# Changing a nanobody against MopA

The target is the molybdenum-pterin-binding protein MopA from Thermodesulfobacteriota.

Target sequence: MSNKKFDMSGKLFIHMEDGKPLDFESIDLLEQVGIHGSIARTAREIGISYPKVWHTIDYLNRLSEKPLVVKSAGGRGGGGGTTLTEEGRKFLKRYRSIQRTHMRFIRQMEDRFFMK

Starting nanobody, numbered sequentially rather than by an antibody scheme: QVQLVESGGGLVQAGDSLRLSCAASGLTLDTVNLGWFRQAPGREREFVASIIWISGSTYGTDSVKGRFAISRDNAKNTMYLQMNSLKPEDTAVYYCAAIVDTDTVVFQFYWGQGTQVTVSS

Folding the sequences together gives this model.
């Protein structure tokens, strides 16, 4: 096992008032819905069940005073689009800023552990 | 100025493997998603796989799950797509994309020039 490199990882949760944790994976799904432009397309394209994507987005949307996503008027059978609101964009950027700080901390701890 | 340079395409036989590379410059990668899209003749460009650069989290469309793997090399600002068990249906031009969150509610896509992958039966 010479030359094997170890990487350190960690998880960060935000615990909401109702006790349920919010993790980076939930925020990833919000971002993917914004990128793909619909919950249905996101589920199909990234291989996650439609109910799981829908419930995650619905949960996030309820946590905010302002909606994080909005639906456009949908056609029959084709579904409407879903786009980030300005509040959704700000929420995503804030969360990614926290994630960057967390990853810097993990990198510092990795350096100390492996004497880098 | 954003630049995305794909490489690694070619002609292979069904069942073979191929690795695509995308070297990215002109971006702060820890704020973006990078992804692979592909377009076969007469078809719309379709999503294949993506990576959230800061975390290394990956996503891939169902038709390639288990066969294709996306990865990154942070030191080289390079994303890879390892394509295993290739099928003729995978024949397409493969595009690297950078998906950037802007100051608007619309994500901005930057595209590479594409690299051809041809899988013969």
């Amino acid at each position: 096992m010479s030359n094997k490199k170890f990487d350190m990882s960690g998880k960060l949760f935000i615990h909401m008032e109702d006790g349920k944790p919010l993790d980076f994976e939930s925020i990833d799904l919000l971002e993917q819905v914004g990128i793909h432009g619909s919950i249905a397309r996101t589920a199909r394209e990234i291989g996650i069940s439609y109910p799981k994507v829908w419930h995650t987005i619905d949960y996030l949307n309820r946590l905010s005073e302002k909606p994080l996503v909005v639906k456009s008027a949908g056609g029959r059978g084709g579904g409407g689009g879903t786009t980030l609101t300005e509040e959704g964009r700000k929420f995503l950027k804030r969360y990614r800023s926290i994630q960057r700080t967390h990853m810097r901390f993990i990198r510092q701890m990795e350096d100390r552990f492996f004497m880098k | 100025q954003v630049q995305l340079v794909e490489s690694g395409g070619g002609l292979v036989q069904a069942g073979d493997s191929l690795r695509l590379s995308c070297a990215a410059s002109g971006l702060t990668l820890d704020t973006v998603n990078l992804g692979w899209f592909r377009q076969a003749p007469g078809r719309e460009r379709e999503f294949v796989a993506s990576i959230i650069w800061i975390s290394g989290s990956t996503y891939g469309t169902d038709s390639v799950k288990g066969r294709f793997a996306i990865s990154r090399d942070n030191a080289k600002n390079t994303m890879y797509l390892q394509m295993n068990s290739l099928k003729p249906e995978d024949t397409a031009v493969y595009y690297c994309a950078a998906i950037v969150d802007t100051d608007t509610v619309v994500f901005q896509f930057y595209w590479g020039q594409g690299t051809q992958v041809t899988v013969s039966s």

Every structure and shift in binding described here is a computed prediction, not a measurement.

1. We begin with the starting nanobody as our baseline and two changes, N33I and V105Y. In CDR1, Asn33 hydrogen-bonds to the target's Glu31 and Gln32 and rests on its Ile35. In CDR3, Val105 sits against target Leu84 and Thr85. The variant is predicted to bind far worse, and no reliable complex emerges. Isoleucine cannot make those hydrogen bonds, and tyrosine may be too bulky, so either could be responsible.

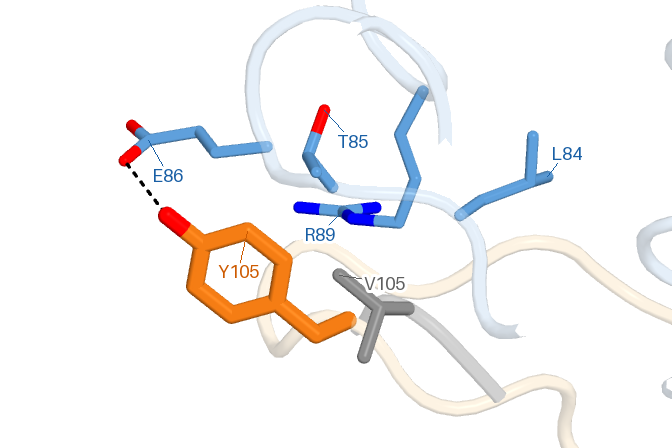
V105Y beside target Leu84 and Thr85, with the old side chain gray, the new one orange and target residues blue. In every panel, a dashed line is a polar contact in that particular model; the description keeps to bonds found in a majority of the models.

2. Next come S57G in CDR2 and F109I in CDR3. Ser57 grazes target Asp28, while Phe109 brushes target Ile35. This pair ranks far worse and leaves the nanobody's placement uncertain. Such light contacts do not explain so large a drop.

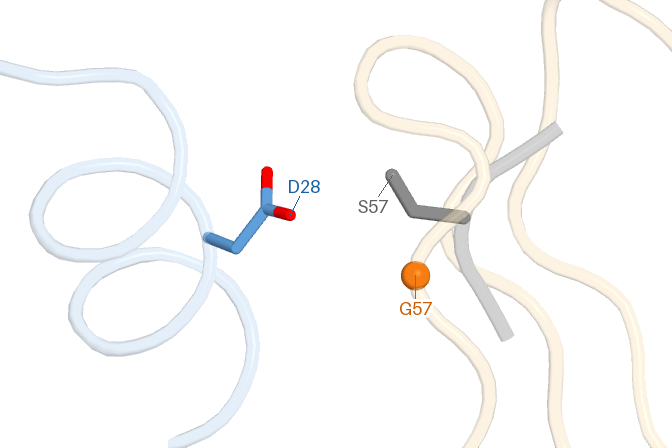
S57G next to target Asp28.

3. I99L and V105L put leucine at two CDR3 positions. Ile99 leans on target Ile35, and Val105 on target Leu84 and Thr85. The combination is expected to hurt badly, with no dependable fit. Both positions stay hydrophobic, so side-chain shape probably matters at one or both.

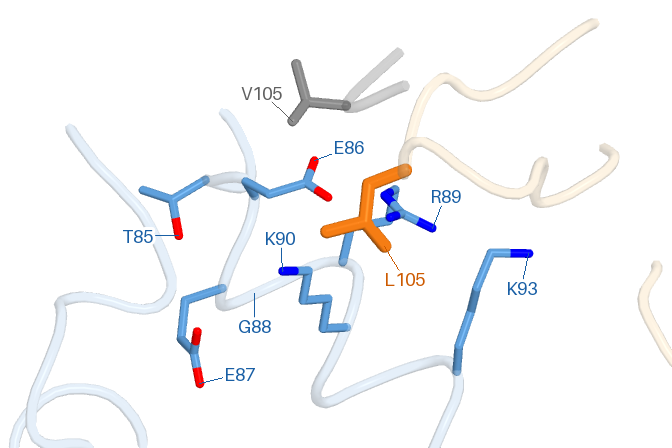
V105L near target Thr85, Glu86 and Arg89.

4. Now S55G in CDR2 accompanies V105Y. Ser55 just reaches target Gln99, and Val105 covers target Leu84 and Thr85. Predicted binding is far worse, and the complex is poorly defined. The recurrence of Tyr105 points toward crowding, although it has not been separated from its companion changes.

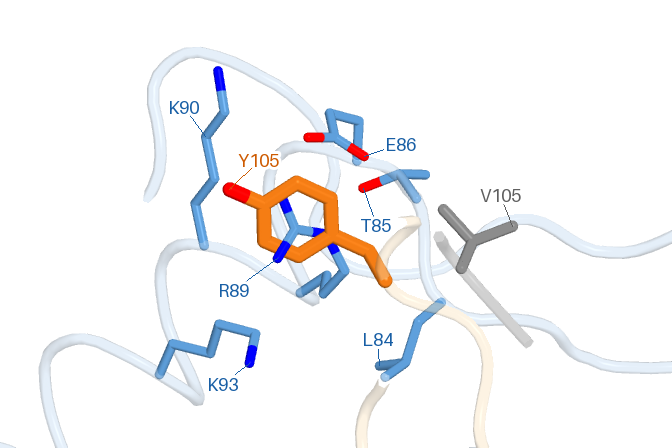
V105Y among target Leu84, Thr85 and Arg89.

5. I52P changes a CDR2 residue lying against target Asp28, while T102S trims a CDR3 residue skimming target Arg89 and Lys93. The variant ranks far worse, without a convincing placement. Proline is a plausible cause, since it removes a backbone hydrogen-bond donor and restricts the loop's shape.

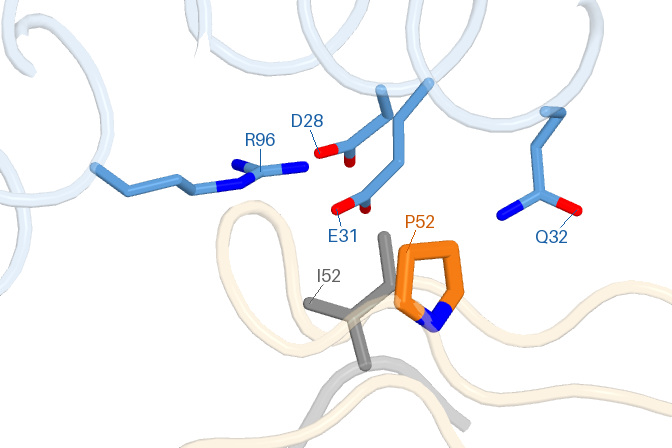
I52P with target Asp28, Glu31 and Gln32.

6. Consider N33A with F107Y. Asn33 hydrogen-bonds to target Glu31 and Gln32, and Phe107 in CDR3 nestles against target Glu31, Gly34, Ile35 and Leu84. These changes are expected to hurt greatly, and there is no trustworthy structure to inspect. Losing the asparagine's polar group may be costly, but this pair alone cannot distinguish that from adding the ring hydroxyl.

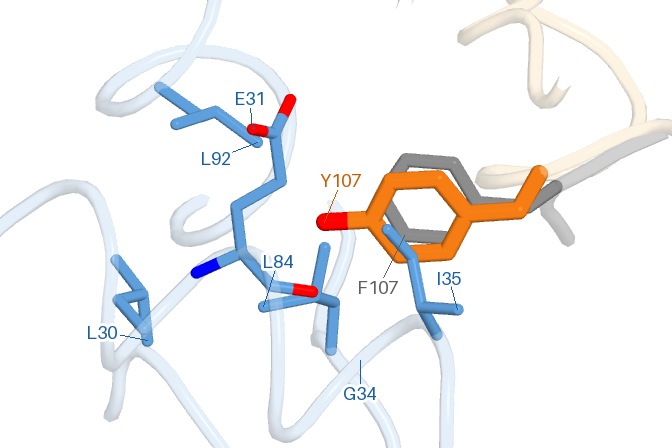
F107Y beside target Glu31, Gly34, Ile35 and Leu84.

7. Here F107Y is paired with L29E. Leu29 in CDR1 has no lasting target contact, while Phe107 lies on target Glu31, Gly34, Ile35 and Leu84. The variant is predicted to bind far better and becomes the baseline. Glu29 lies against target Arg100, forming a salt bridge and a backbone hydrogen bond. Tyr107 keeps the ring's contacts and adds a hydrogen bond to target Glu31. Elsewhere, binder Val32 settles against target Glu31 and Arg96, and binder Asp101 against that same arginine. Binder Asp30 leaves target Arg100, and binder Asn33 releases target Glu31 and Ile35. The new polar pairings probably contribute, though neither change can take sole credit.

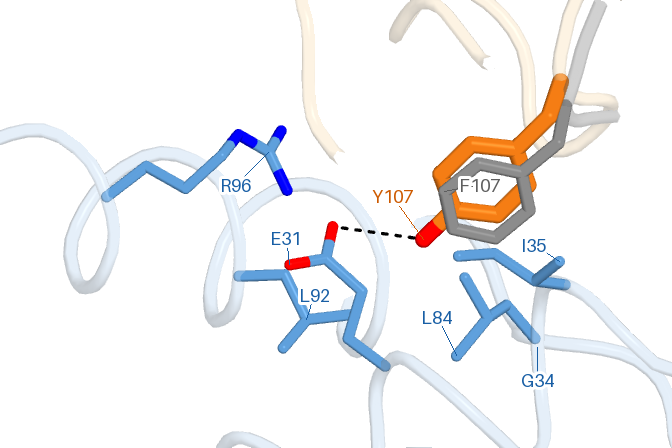
F107Y with target Glu31, Ile35, Leu84 and Arg96.

8. With Glu29 and Tyr107 in place, we turn to V32L and I54T. Val32 in CDR1 contacts target Glu31 and Arg96, and Ile54 in CDR2 contacts target Gln99 and Arg100. The result ranks far worse and has no clear docking arrangement. Leucine may crowd its site, or threonine may cover those long target side chains less well.

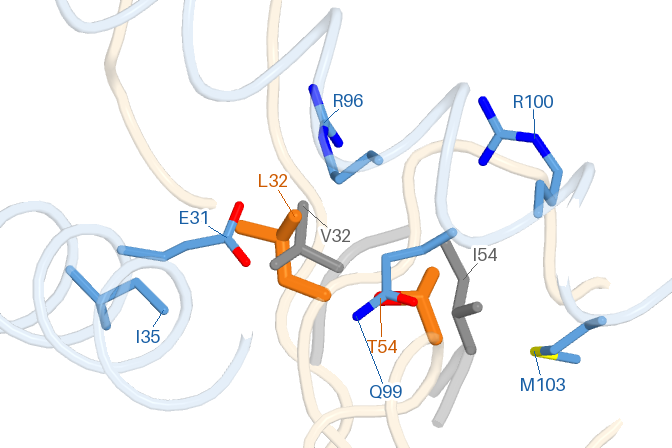
I54T and V32L near target Glu31, Arg96, Gln99 and Arg100.

9. S55L and Y59E both alter CDR2. Ser55 lightly meets target Asp28 and Gln99, while Tyr59 rests on target Gln32 and Ile46. This variant is predicted to bind far worse, and its contacts cannot be assigned. One likely cost is exchanging a broad ring for a charge beside a hydrophobic residue.

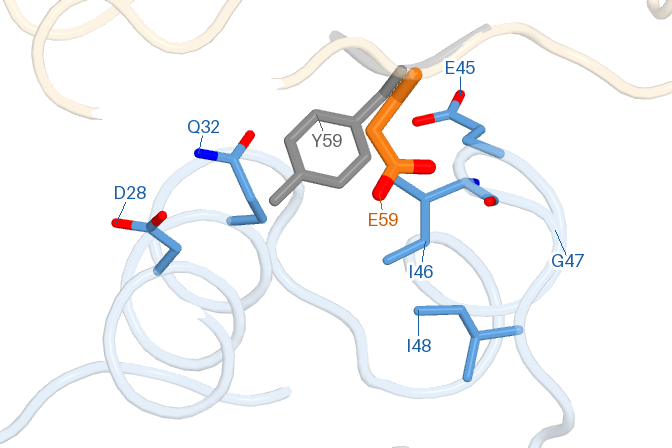
Y59E beside target Gln32, Glu45 and Ile46.

10. D103R reverses a CDR3 charge at the fringe of target Arg89 and Lys93. Y107F removes the hydroxyl that bonds to target Glu31. Together they are expected to hurt severely, leaving no credible complex. Repulsion from the basic target residues, the missing hydrogen bond, or both could account for it.

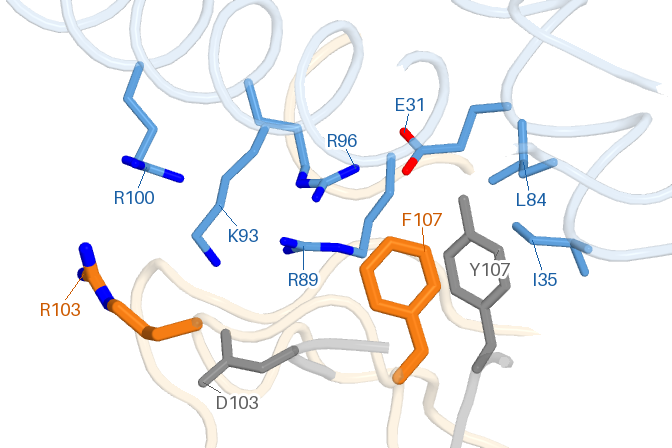
Y107F and D103R with target Glu31, Arg89 and Lys93.

11. S57A and T102S each remove a small group. Ser57 brushes target Asp28, and Thr102 brushes target Arg89. The variant ranks better, so both changes join the baseline. Ala57 makes no persistent target contact, and Ser102 still only grazes target Arg89. The contacts offer no clear reason for the gain.

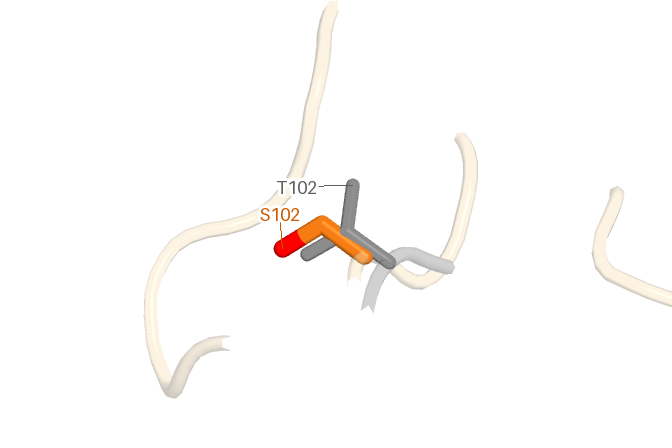
T102S, with no target residue close enough to be drawn.

12. V105G and Y107R come next. Val105 meets target Leu84 and Thr85, while Tyr107 bonds to target Glu31 and covers target Gly34, Ile35 and Leu84. Binding is predicted to be far worse, with no settled orientation. Removing one side chain and replacing a ring with a flexible, charged one probably strips CDR3 of hydrophobic packing.

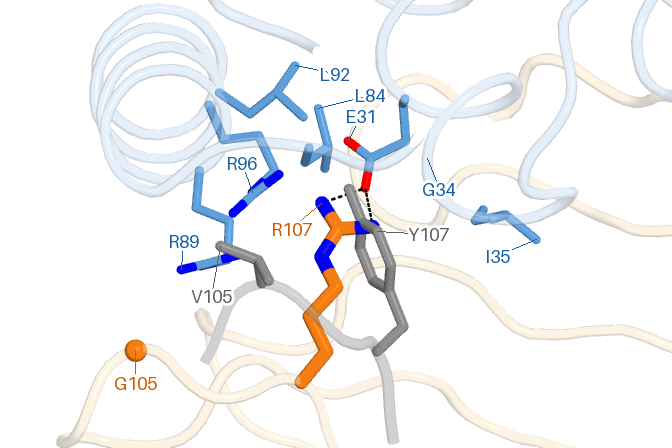
Y107R and V105G near target Glu31, Ile35 and Leu84.

13. Y59F takes the hydroxyl off the ring touching target Gln32 and Ile46. D103K replaces an aspartate just within reach of target Arg89. The pair ranks far worse and cannot be placed reliably. Another positive charge at binder position 103 suggests repulsion, but the tyrosine's hydroxyl may also matter.

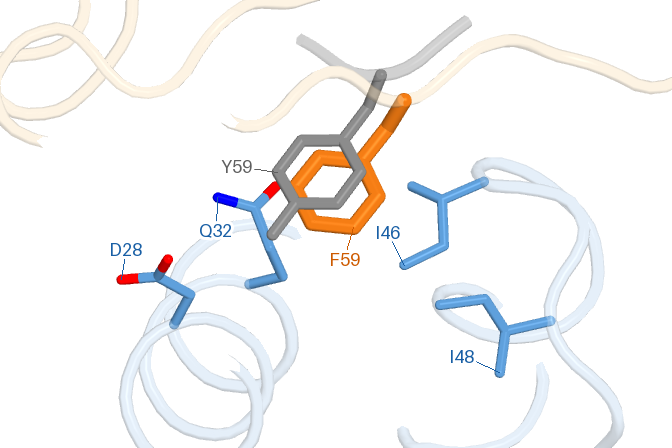
Y59F beside target Gln32 and Ile46.

14. Now take D103G with V105T. Asp103 skims target Arg89, and Val105 lies against target Leu84 and Thr85. This variant ranks about the same, and the baseline stays. Gly103 and Thr105 preserve those contacts. Threonine shares valine's small, branched shape, which may be what position 105 needs, and the negative charge at 103 appears dispensable in this pairing.

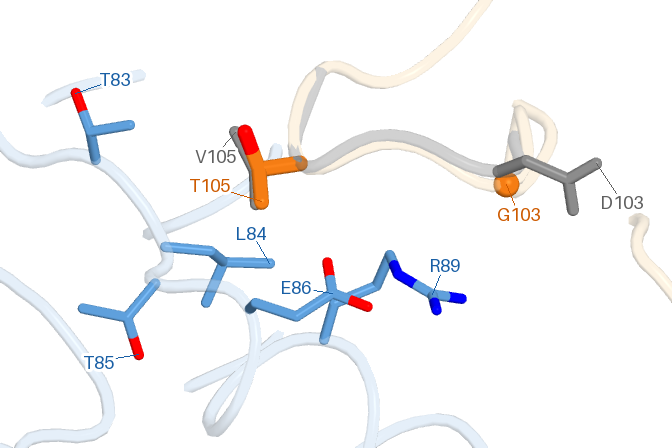
V105T and D103G with target Leu84, Thr85 and Arg89.

15. S55D and Y59K introduce opposite charges into CDR2. Ser55 makes glancing contact with target Gln99 and Met103, and Tyr59 sits on target Gln32 and Ile46. The changes are expected to hurt a great deal, and the interface is unresolved. As with Y59E, losing the ring is a reasonable explanation, although Ser55 changes in both variants too.

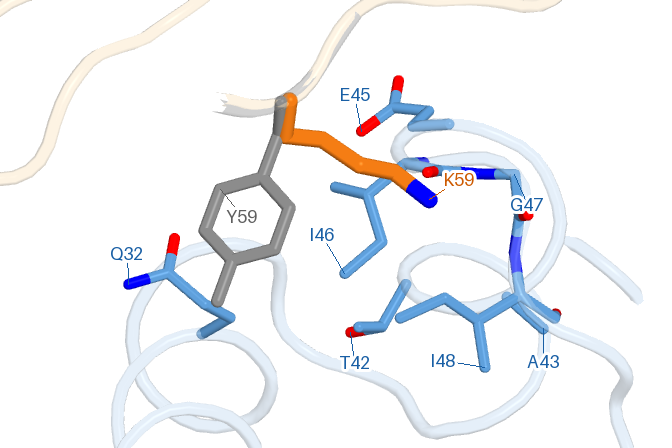
Y59K near target Gln32, Glu45 and Ile46.

16. E29K is combined with Y107T. In this baseline, Glu29 lies against target Arg100 with a backbone hydrogen bond, while Tyr107 bonds to target Glu31 and spans target Gly34, Ile35 and Leu84. The variant is predicted to bind far worse, without a dependable complex. Lysine may repel the arginine, and threonine is probably too short to replace the ring.

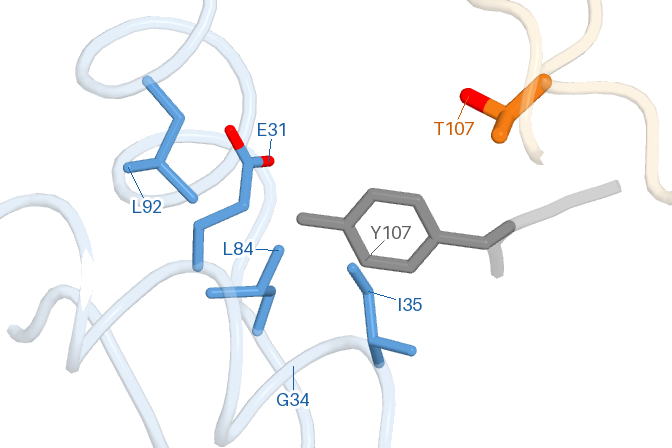
Y107T among target Glu31, Gly34, Ile35 and Leu84.

The best design overall is variant 11, carrying L29E, S57A, T102S and F107Y. It ranks far better than the start, and its interface is predicted with moderate confidence.

Final sequence: QVQLVESGGGLVQAGDSLRLSCAASGLTEDTVNLGWFRQAPGREREFVASIIWISGATYGTDSVKGRFAISRDNAKNTMYLQMNSLKPEDTAVYYCAAIVDSDTVVYQFYWGQGTQVTVSS

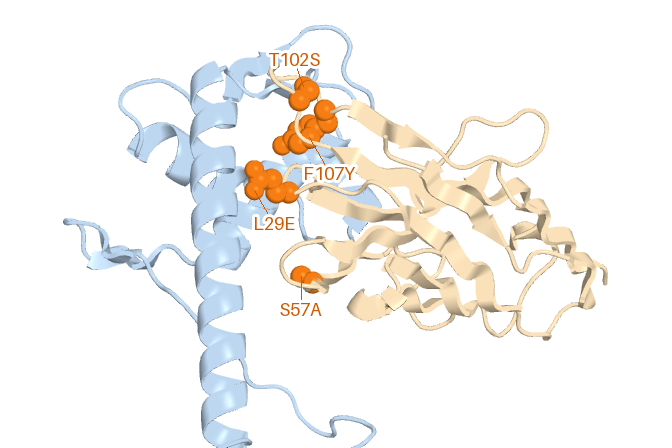
The final complex, with MopA pale blue, the nanobody pale orange and side chains that differ from the start as orange spheres.

So what does MopA want from a binder? The predictions favor tyrosine at binder position 107, covering target Ile35 and Leu84 while bonding to target Glu31, together with glutamate at 29 beside target Arg100. That glutamate keeps its packing and backbone hydrogen bond in the final model, though not its salt bridge. Acidic residues also suit the neighboring basic surface: binder Asp30 pairs with target Lys93, and binder Asp101 with target Lys93 and Arg96.

Around these, the favored binder has a small branched residue at 105, tyrosine at 59, hydrogen-bonding Asn33, and aliphatic side chains at 32, 52, 54 and 99. Its framework residues Phe47, Thr61 and Lys65 engage the region around target Glu45 and Ile46, but remain untested.

The predictions argue against positive charge at binder positions 29 and 103, replacing either interface tyrosine, bulk or glycine at 105, and proline at 52. Because every variant carries two changes, each of these preferences remains an inference.